A minibinder against an NmrA-like domain

A histidine at the very start of the target chain lies on an exposed β-strand, offering a binder both a ring to pack against and a backbone edge to pair with. The target is an NmrA-like domain-containing protein from Actinomycetes, and the site extends from that strand across neighbouring helices. Nothing was measured experimentally: all structures and binding effects described here are computational predictions.

Target sequence: MHVRPTAFLDNPLFTTLAARSVAEDGVLRLPFGDGRTSPVSAEDVARVVTAVLEDPEPHLGQVLELTGPRSQDMNGVAGEFSRALDPPVTYEDVPMEEWIERVLCPAGLPPHVEQHIVTMARLHRENRYDRATHTVELVTGRPAETVEEFVVRHAALYA

Starting binder sequence: MSSSRGPEIEIFPAEVEVGGRRLRFYVELEVEANLDEESLRRVREEVKEMIARILRRARRELR

Backbone model:
């Protein structure tokens, strides 16, 4: 049985790196252009794994592609941040090279993490994460956590 | 440019024993292939740690 998560909500792209501009400017400043994404929480991946381990037979030999509940552009994602936080959050696209220089590098992450994050950001910009499955709900009986719900659970990160 | 490889899907095997049965599953994750060998080793170790955390959580919920 294969578990195939999409981009994680817990990734620094949506947490550490997003949190600064959200807290300081009310802006989700990322280089994603018009890219669409349906990121999944590590909590939901753990819930799926738990359900499979409790009842493995229906899942044997399958590929479980795990996403959040909907794929949306970054204006939609910023809308979810706005519903979770006060004041409202808007999305500001920036060119990849400018974002690397002004946001990513100053965060002081290890070089191998920086390179991985650059790749993930580029893939978002190239619209390579535009997909949504309902696998979390089908396996666990509950919908995958939304961006809004994740941000509510981690509200202190964005303050 | 020779750096056009981009991310590759890497398969991470995991094995768990449940009710006397040995269950094998695989986590498929994208790994940046344009890193030097030391950096690739560190990324792979971090991915293994993430998988281990997911498994520990799942096992706690089974008890």
């Amino acid at each position: 049985m294969h578990v195939r998560p999409t981009a994680f909500l817990d990734n620094p792209l949506f947490t550490t790196l997003a949190a600064r501009s959200v807290a300081e400017d009310g802006v989700l400043r990322l280089p994603f252009g018009d890219g669409r994404t349906s990121p999944v929480s590590a909590e939901d991946v753990a819930r799926v794994v738990t359900a499979v381990l409790e009842d493995p037979e229906p899942h044997l030999g399958q590929v479980l592609e795990l996403t959040g509940p909907r794929s949306q552009d970054m204006n939609g994602v910023a809308g979810e941040f706005s519903r979770a936080l006060d004041p409202p959050v808007t999305y500001e696209d920036v060119p990849m090279e400018e974002w690397i220089e002004r946001v990513l590098c100053p965060a002081g992450l290890p070089p191998h993490v920086e390179q991985h994050i650059v790749t993930m950001a580029r893939l978002h910009r190239e619209n390579r994460y535009d997909r949504a499955t309902h696998t979390v709900e089908l396996v666990t009986g509950r919908p995958a956590e939304t961006v809004e719900e994740f941000v509510v659970r981690h509200a202190a990160l964005y303050a | 440019m020779s750096s056009s490889r981009g991310p590759e899907i890497e398969i991470f095997p995991a094995e768990v024993e449940v009710g006397g049965r040995r269950l094998r599953f695989y986590v498929e994750l994208e790994v940046e292939a344009n890193l030097d060998e030391e950096s690739l080793r560190r990324v792979r170790e971090e991915v293994k740690e993430m998988i281990a955390r997911i498994l520990r959580r799942a096992r706690r919920e089974l008890r």

In the starting model, the second strand of the 63-residue binder paired with the backbone of target Met1 and Val3, on either side of His2. The binder's helix ran from target His112, past Phe8, to the helical stretch between Glu43 and Glu54. Each variant carried substitutions in the binder and was compared with the parent, the best design up to that point.

The first variant combined R21K, R42L and M50D and gave a predicted loss of binding. In the parent, strand residue Arg21 formed a salt bridge with target Glu57, while helix residues Arg42 and Met50 lay against target His112 and Phe8. The variant could not be placed reliably. A carboxylate is a poor substitute for methionine beside an aromatic ring, but any of the three substitutions may have contributed.

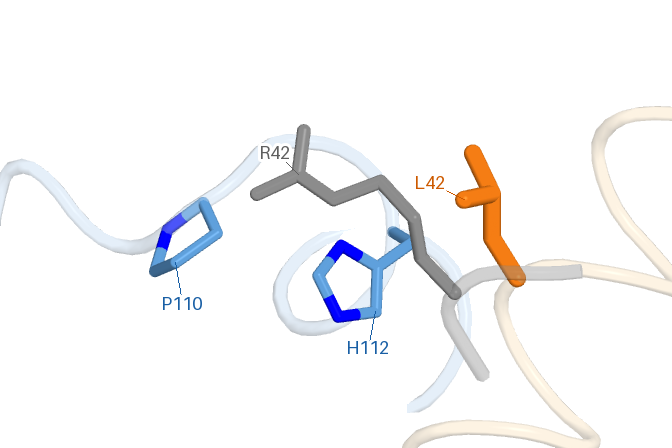
R42L near target Pro110 and His112, with the old side chain in gray, the new one in orange and target residues in blue. Here and below, any dashes link polar atoms that lie close in one sampled model; only those that persist from model to model count as bonds in the text.

F25N, E28F and E30D, all on the pairing strand, also produced a predicted loss. Binder Phe25 had covered target Met1 and Val49, Glu28 had made a hydrogen bond to target His2 and a salt bridge to Arg4, and Glu30 had hydrogen-bonded to target Tyr129. The new binding mode was uncertain. Plausibly the strand suffered from having a nonpolar contact made polar and a charged contact made nonpolar.

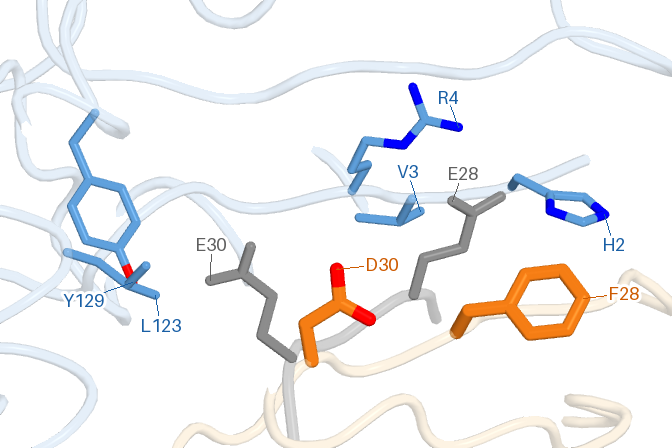
E28F and E30D, laid onto the parent's pose, with target His2, Val3, Arg4, Leu123 and Tyr129.

A58V, in the binder's helix, brought a predicted gain. Alanine had touched target Val49 and Thr50, whereas valine met Ala46 and Val49. Binder Ile9, Val27 and Ile54 picked up contacts with target Arg4, Val3 and Phe8, respectively, while Val16 and Val18 left target Leu53 and Leu23 left Pro56. The two extra methyl groups probably filled a shallow nonpolar space more completely. This variant became the parent.

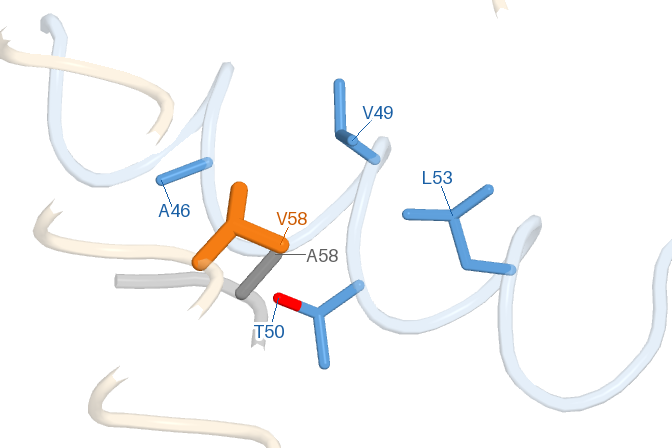
A58V with target Ala46, Val49, Thr50 and Leu53.

With F25H and L62M, the predicted loss was large. Binder Phe25 had rested among target Met1, Val49 and Leu53, and Leu62, at the end of the helix, against target Thr50 and Glu54. No dependable complex emerged. Histidine keeps a ring but adds nitrogens that need hydrogen-bond partners, so its hydrophobic surroundings are a possible cause, though the two substitutions were not separated.

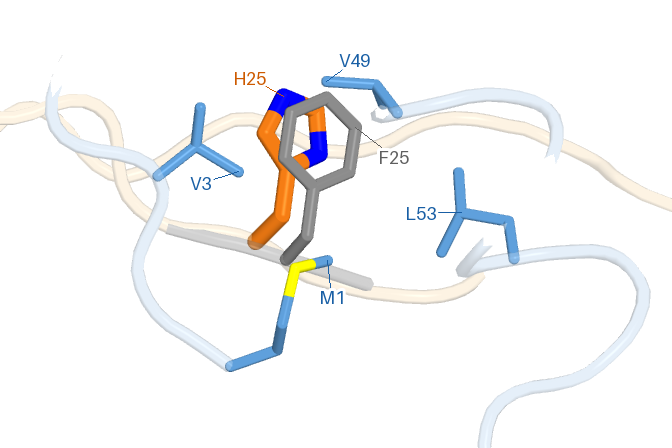
F25H with target Met1, Val3, Val49 and Leu53.

The combination of E28L, E32K and R60K led to a predicted loss. Leu28 kept the backbone pairing and packing of the glutamate, but could neither hydrogen-bond to target His2 through its side chain nor pair with Arg4. In the binder's loop, Lys32 gave up a hydrogen bond to target Thr119 and a salt bridge to Arg122. Position 60 made no lasting contact in either form, and binder Ile11 slipped off target His2. The removal of two acids from beside target arginines is the likeliest explanation.

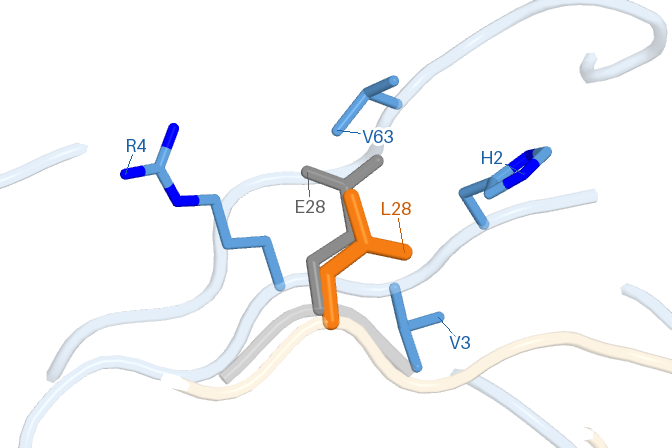
E28L with target His2, Val3, Arg4 and Val63.

E32R together with L62R resulted in a predicted loss. The modelled placement was too uncertain to assign new contacts. Arginine at binder position 32 would bring a positive charge toward target Arg122, and at 62 it would replace a compact nonpolar contact with target Thr50 and Glu54. Either might be unfavourable.

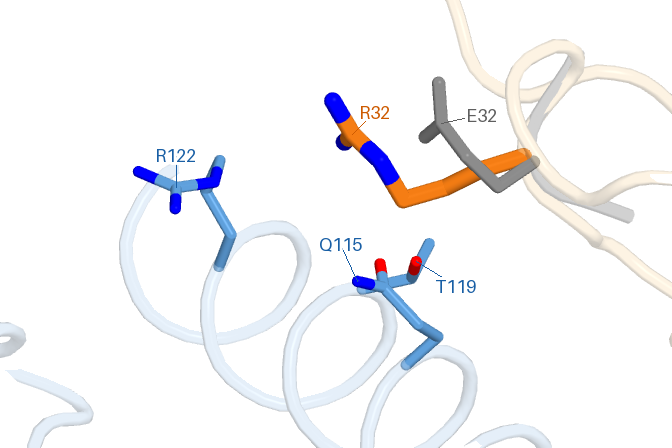
E32R with target Gln115, Thr119 and Arg122.

E28D alone left predicted binding essentially unchanged, and the parent was retained. Aspartate preserved the hydrogen bond to target His2, the salt bridge to Arg4 and the backbone pairing with Val3, giving up only the packing on Val63. The carboxylate apparently mattered more than the length of the chain carrying it.

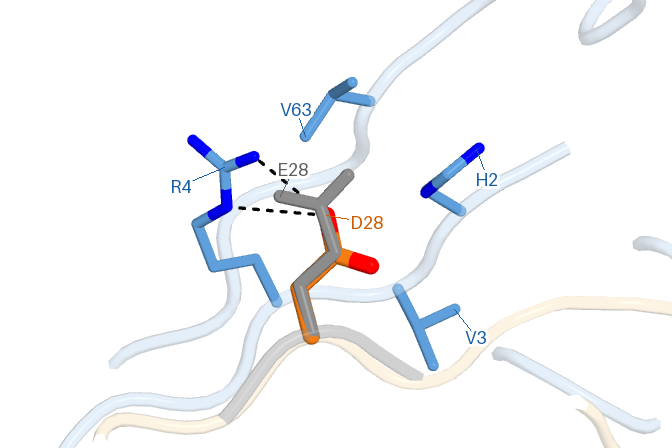
E28D with target His2, Val3, Arg4 and Val63.

A predicted loss followed from L23A and M50T. Ala23 on the binder's strand still touched target Leu53, and Thr50 on its helix still touched target Phe8, although binder Ile9 parted from target Arg4. Such similar contacts explain little. Smaller side chains may have covered their partners less fully, and threonine is less suited to a helix than methionine.

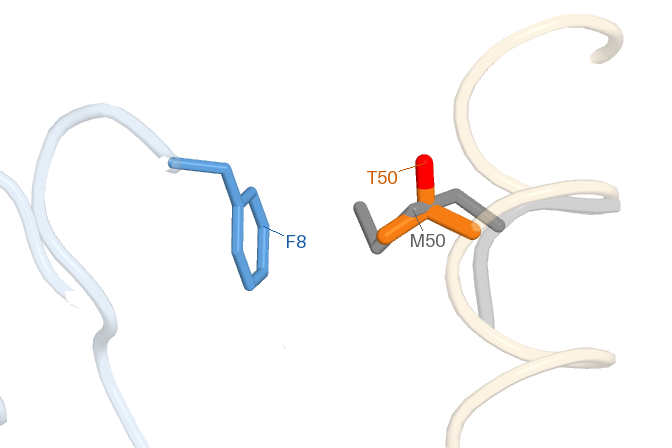
M50T with target Phe8.

The variant bearing L23F, E32D and M50R showed a large predicted loss. Its position on the target was unresolved, so the causes can only be inferred. Phenylalanine might have crowded target Leu53, aspartate might have fallen short of target Thr119 and Arg122, and arginine would have placed a charge at the nonpolar contact with target Phe8.

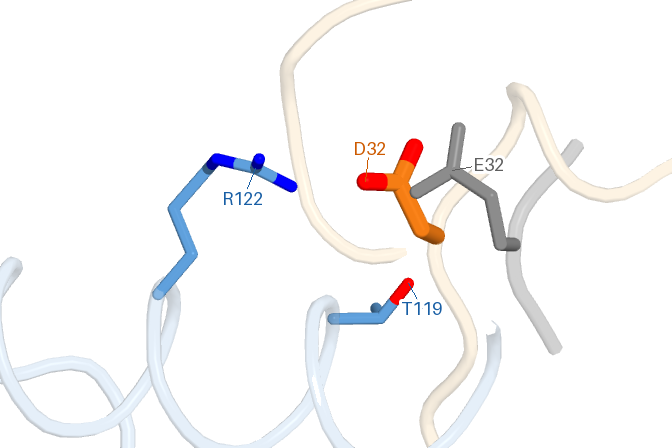
E32D with target Thr119 and Arg122.

V58H, on its own, caused a predicted loss. Where valine had sat against target Ala46 and Val49, histidine packed on target Glu43 and hydrogen-bonded to it. The binder's helix acquired contacts with target Ala42 and Val45, while its strand residues Ile9, Ile11 and Phe25 lost target Arg4, His2 and Leu53, respectively. The pattern suggests that a space able to hold alanine or valine could not hold a larger, polar ring, and that the binder shifted as a result.

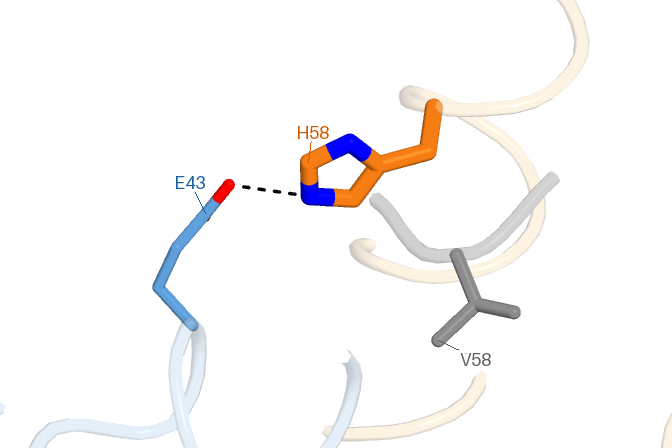
V58H with target Glu43, the old binder laid onto the new pose.

For I9A, E28R and R60S, the result was a predicted loss. Ala9 on the first strand no longer reached target Arg4, and Arg28 kept only the backbone pairing with target Val3. Ser60, like the arginine before it, made no persistent contact. New salt bridges joined binder Glu30 to target Arg4 and binder Arg53 to target Asp10, but apparently did not compensate for the side-chain contacts removed from the strand edge.

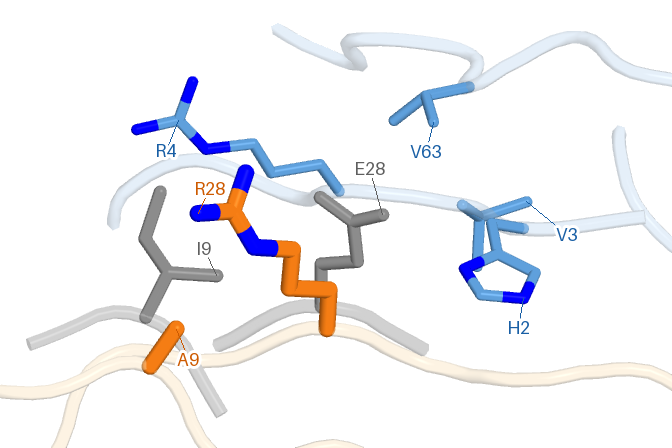
E28R and I9A with target His2, Val3, Arg4 and Val63.

E28D, E46S and E61L together yielded a large predicted gain. Asp28 again held target His2 and Arg4. In the binder's helix, Glu46 had packed on target Val113, whereas the smaller Ser46 lay against His112 and His116 and hydrogen-bonded to the latter. Binder Glu61 had sat close to the like charge of target Glu43; leucine removed that clash and packed on target Ala46, Arg47 and Thr50. Binder Glu32, Ser39 and Arg42 also added packing on target Arg122, Gln115 and Pro111, respectively. Since E28D had been neutral alone, the benefit probably came from one or both helix substitutions. All three were carried forward.

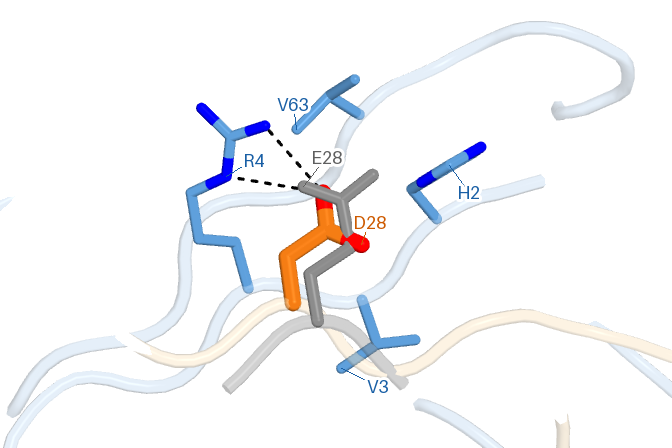
E28D with target His2, Val3, Arg4 and Val63.

S39Q with L62M gave a predicted gain, and this variant became the parent. Gln39 lay against target Gln115, as serine had. Met62 kept target Thr50 and Glu54 and also reached Leu53. Binder Val18 and Arg21 joined it on Leu53, and Arg21 hydrogen-bonded to the backbone of target Glu54, although binder Leu61 lost target Thr50. Fuller coverage of Leu53 may account for the gain, but neither substitution was tested alone. The result also suggests that F25H was the main liability when L62M appeared earlier, on a different parent.

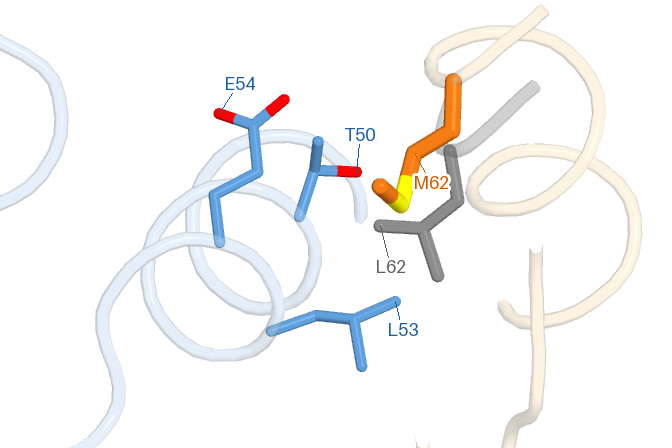
L62M with target Thr50, Leu53 and Glu54.

I11S made no appreciable difference to predicted binding and was not kept. Isoleucine on the binder's first strand had packed on target His2, which serine only grazed. Meanwhile binder Ile9 contacted target Arg4, and Met50 contacted target His116. The isoleucine contact seems to have been dispensable or readily offset.

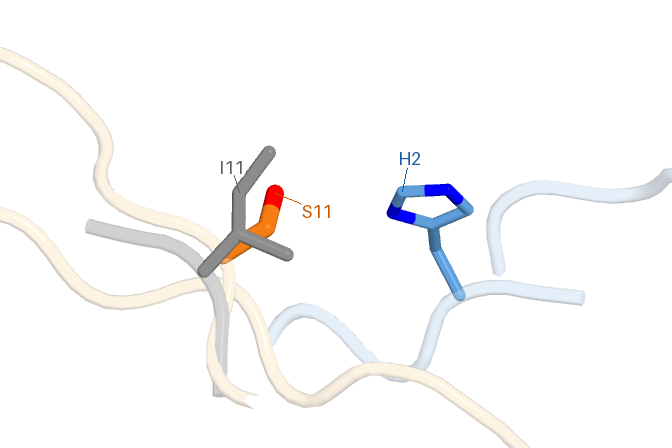
I11S with target His2.

Pairing I11S with E32F likewise held predicted binding level, so the parent stood. Ser11 again just brushed target His2. Phe32 packed on target Thr119 but lacked the glutamate's hydrogen bond to it and its contacts with Arg122 and Leu123. The salt bridge to target Arg122 was therefore not essential in this model, perhaps because it was exposed to solvent or because the ring's packing replaced it.

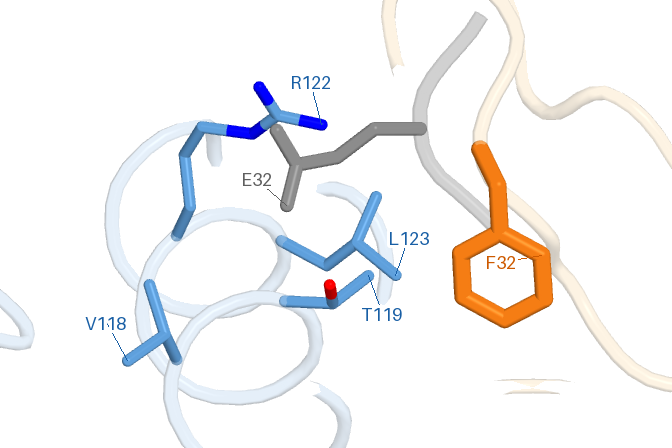
E32F with target Val118, Thr119, Arg122 and Leu123.

V43I, in the binder's helix, produced neither a predicted gain nor a loss, and was not adopted. Isoleucine kept the valine's contacts with target Gln115 and His116 and extended to Thr119. There seemed to be room for another carbon, but little reward for adding it.

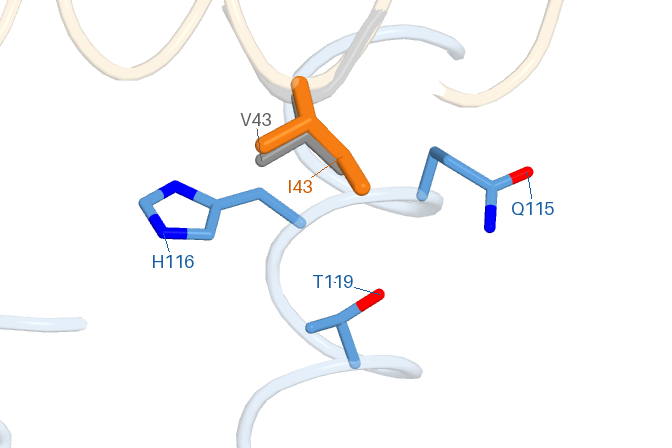
V43I with target Gln115, His116 and Thr119.

The best design was thus the variant that introduced S39Q and L62M, which also carried A58V, E28D, E46S and E61L. It showed a large predicted gain over the starting binder, and its interface was modelled with confidence.

Final binder sequence: MSSSRGPEIEIFPAEVEVGGRRLRFYVDLEVEANLDEEQLRRVRESVKEMIARILRRVRRLMR

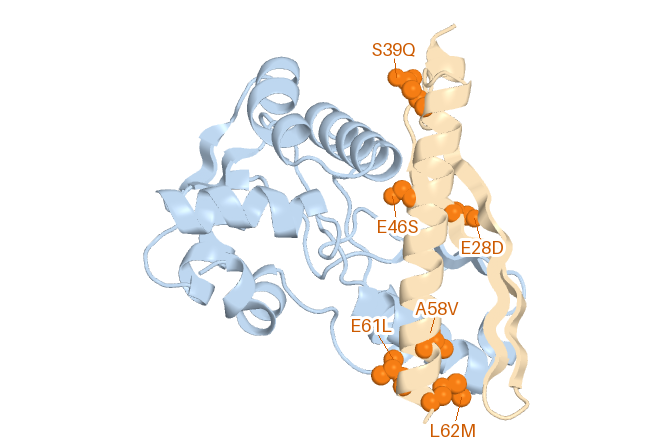
The final complex, with the target in pale blue, the binder in pale orange and the side chains that differ from the start as orange spheres.

For this target, the predictions favoured a binder strand paired through Tyr26 and position 28 with the backbone of target Met1 and Val3, with aspartate or glutamate at 28 to engage target His2 and Arg4. They also favoured nonpolar cover for the surface running from target Phe8 through Ala46 and Val49 to Leu53, supplied by binder Leu23, Phe25, Met50, Ile54, Val58, Leu61 and Met62. Position 58 had the clearest preference, with valine ahead of both alanine and histidine. At the other end, the best model placed a small hydrogen-bonding serine at binder position 46, against target His112 and His116, while positions 11, 32 and 43 tolerated some change. Features to avoid, inferred mostly from combined substitutions, were polar or charged side chains at binder positions 25 and 50, positive charges facing target Arg4 or Arg122, and an acid at position 61 beside target Glu43.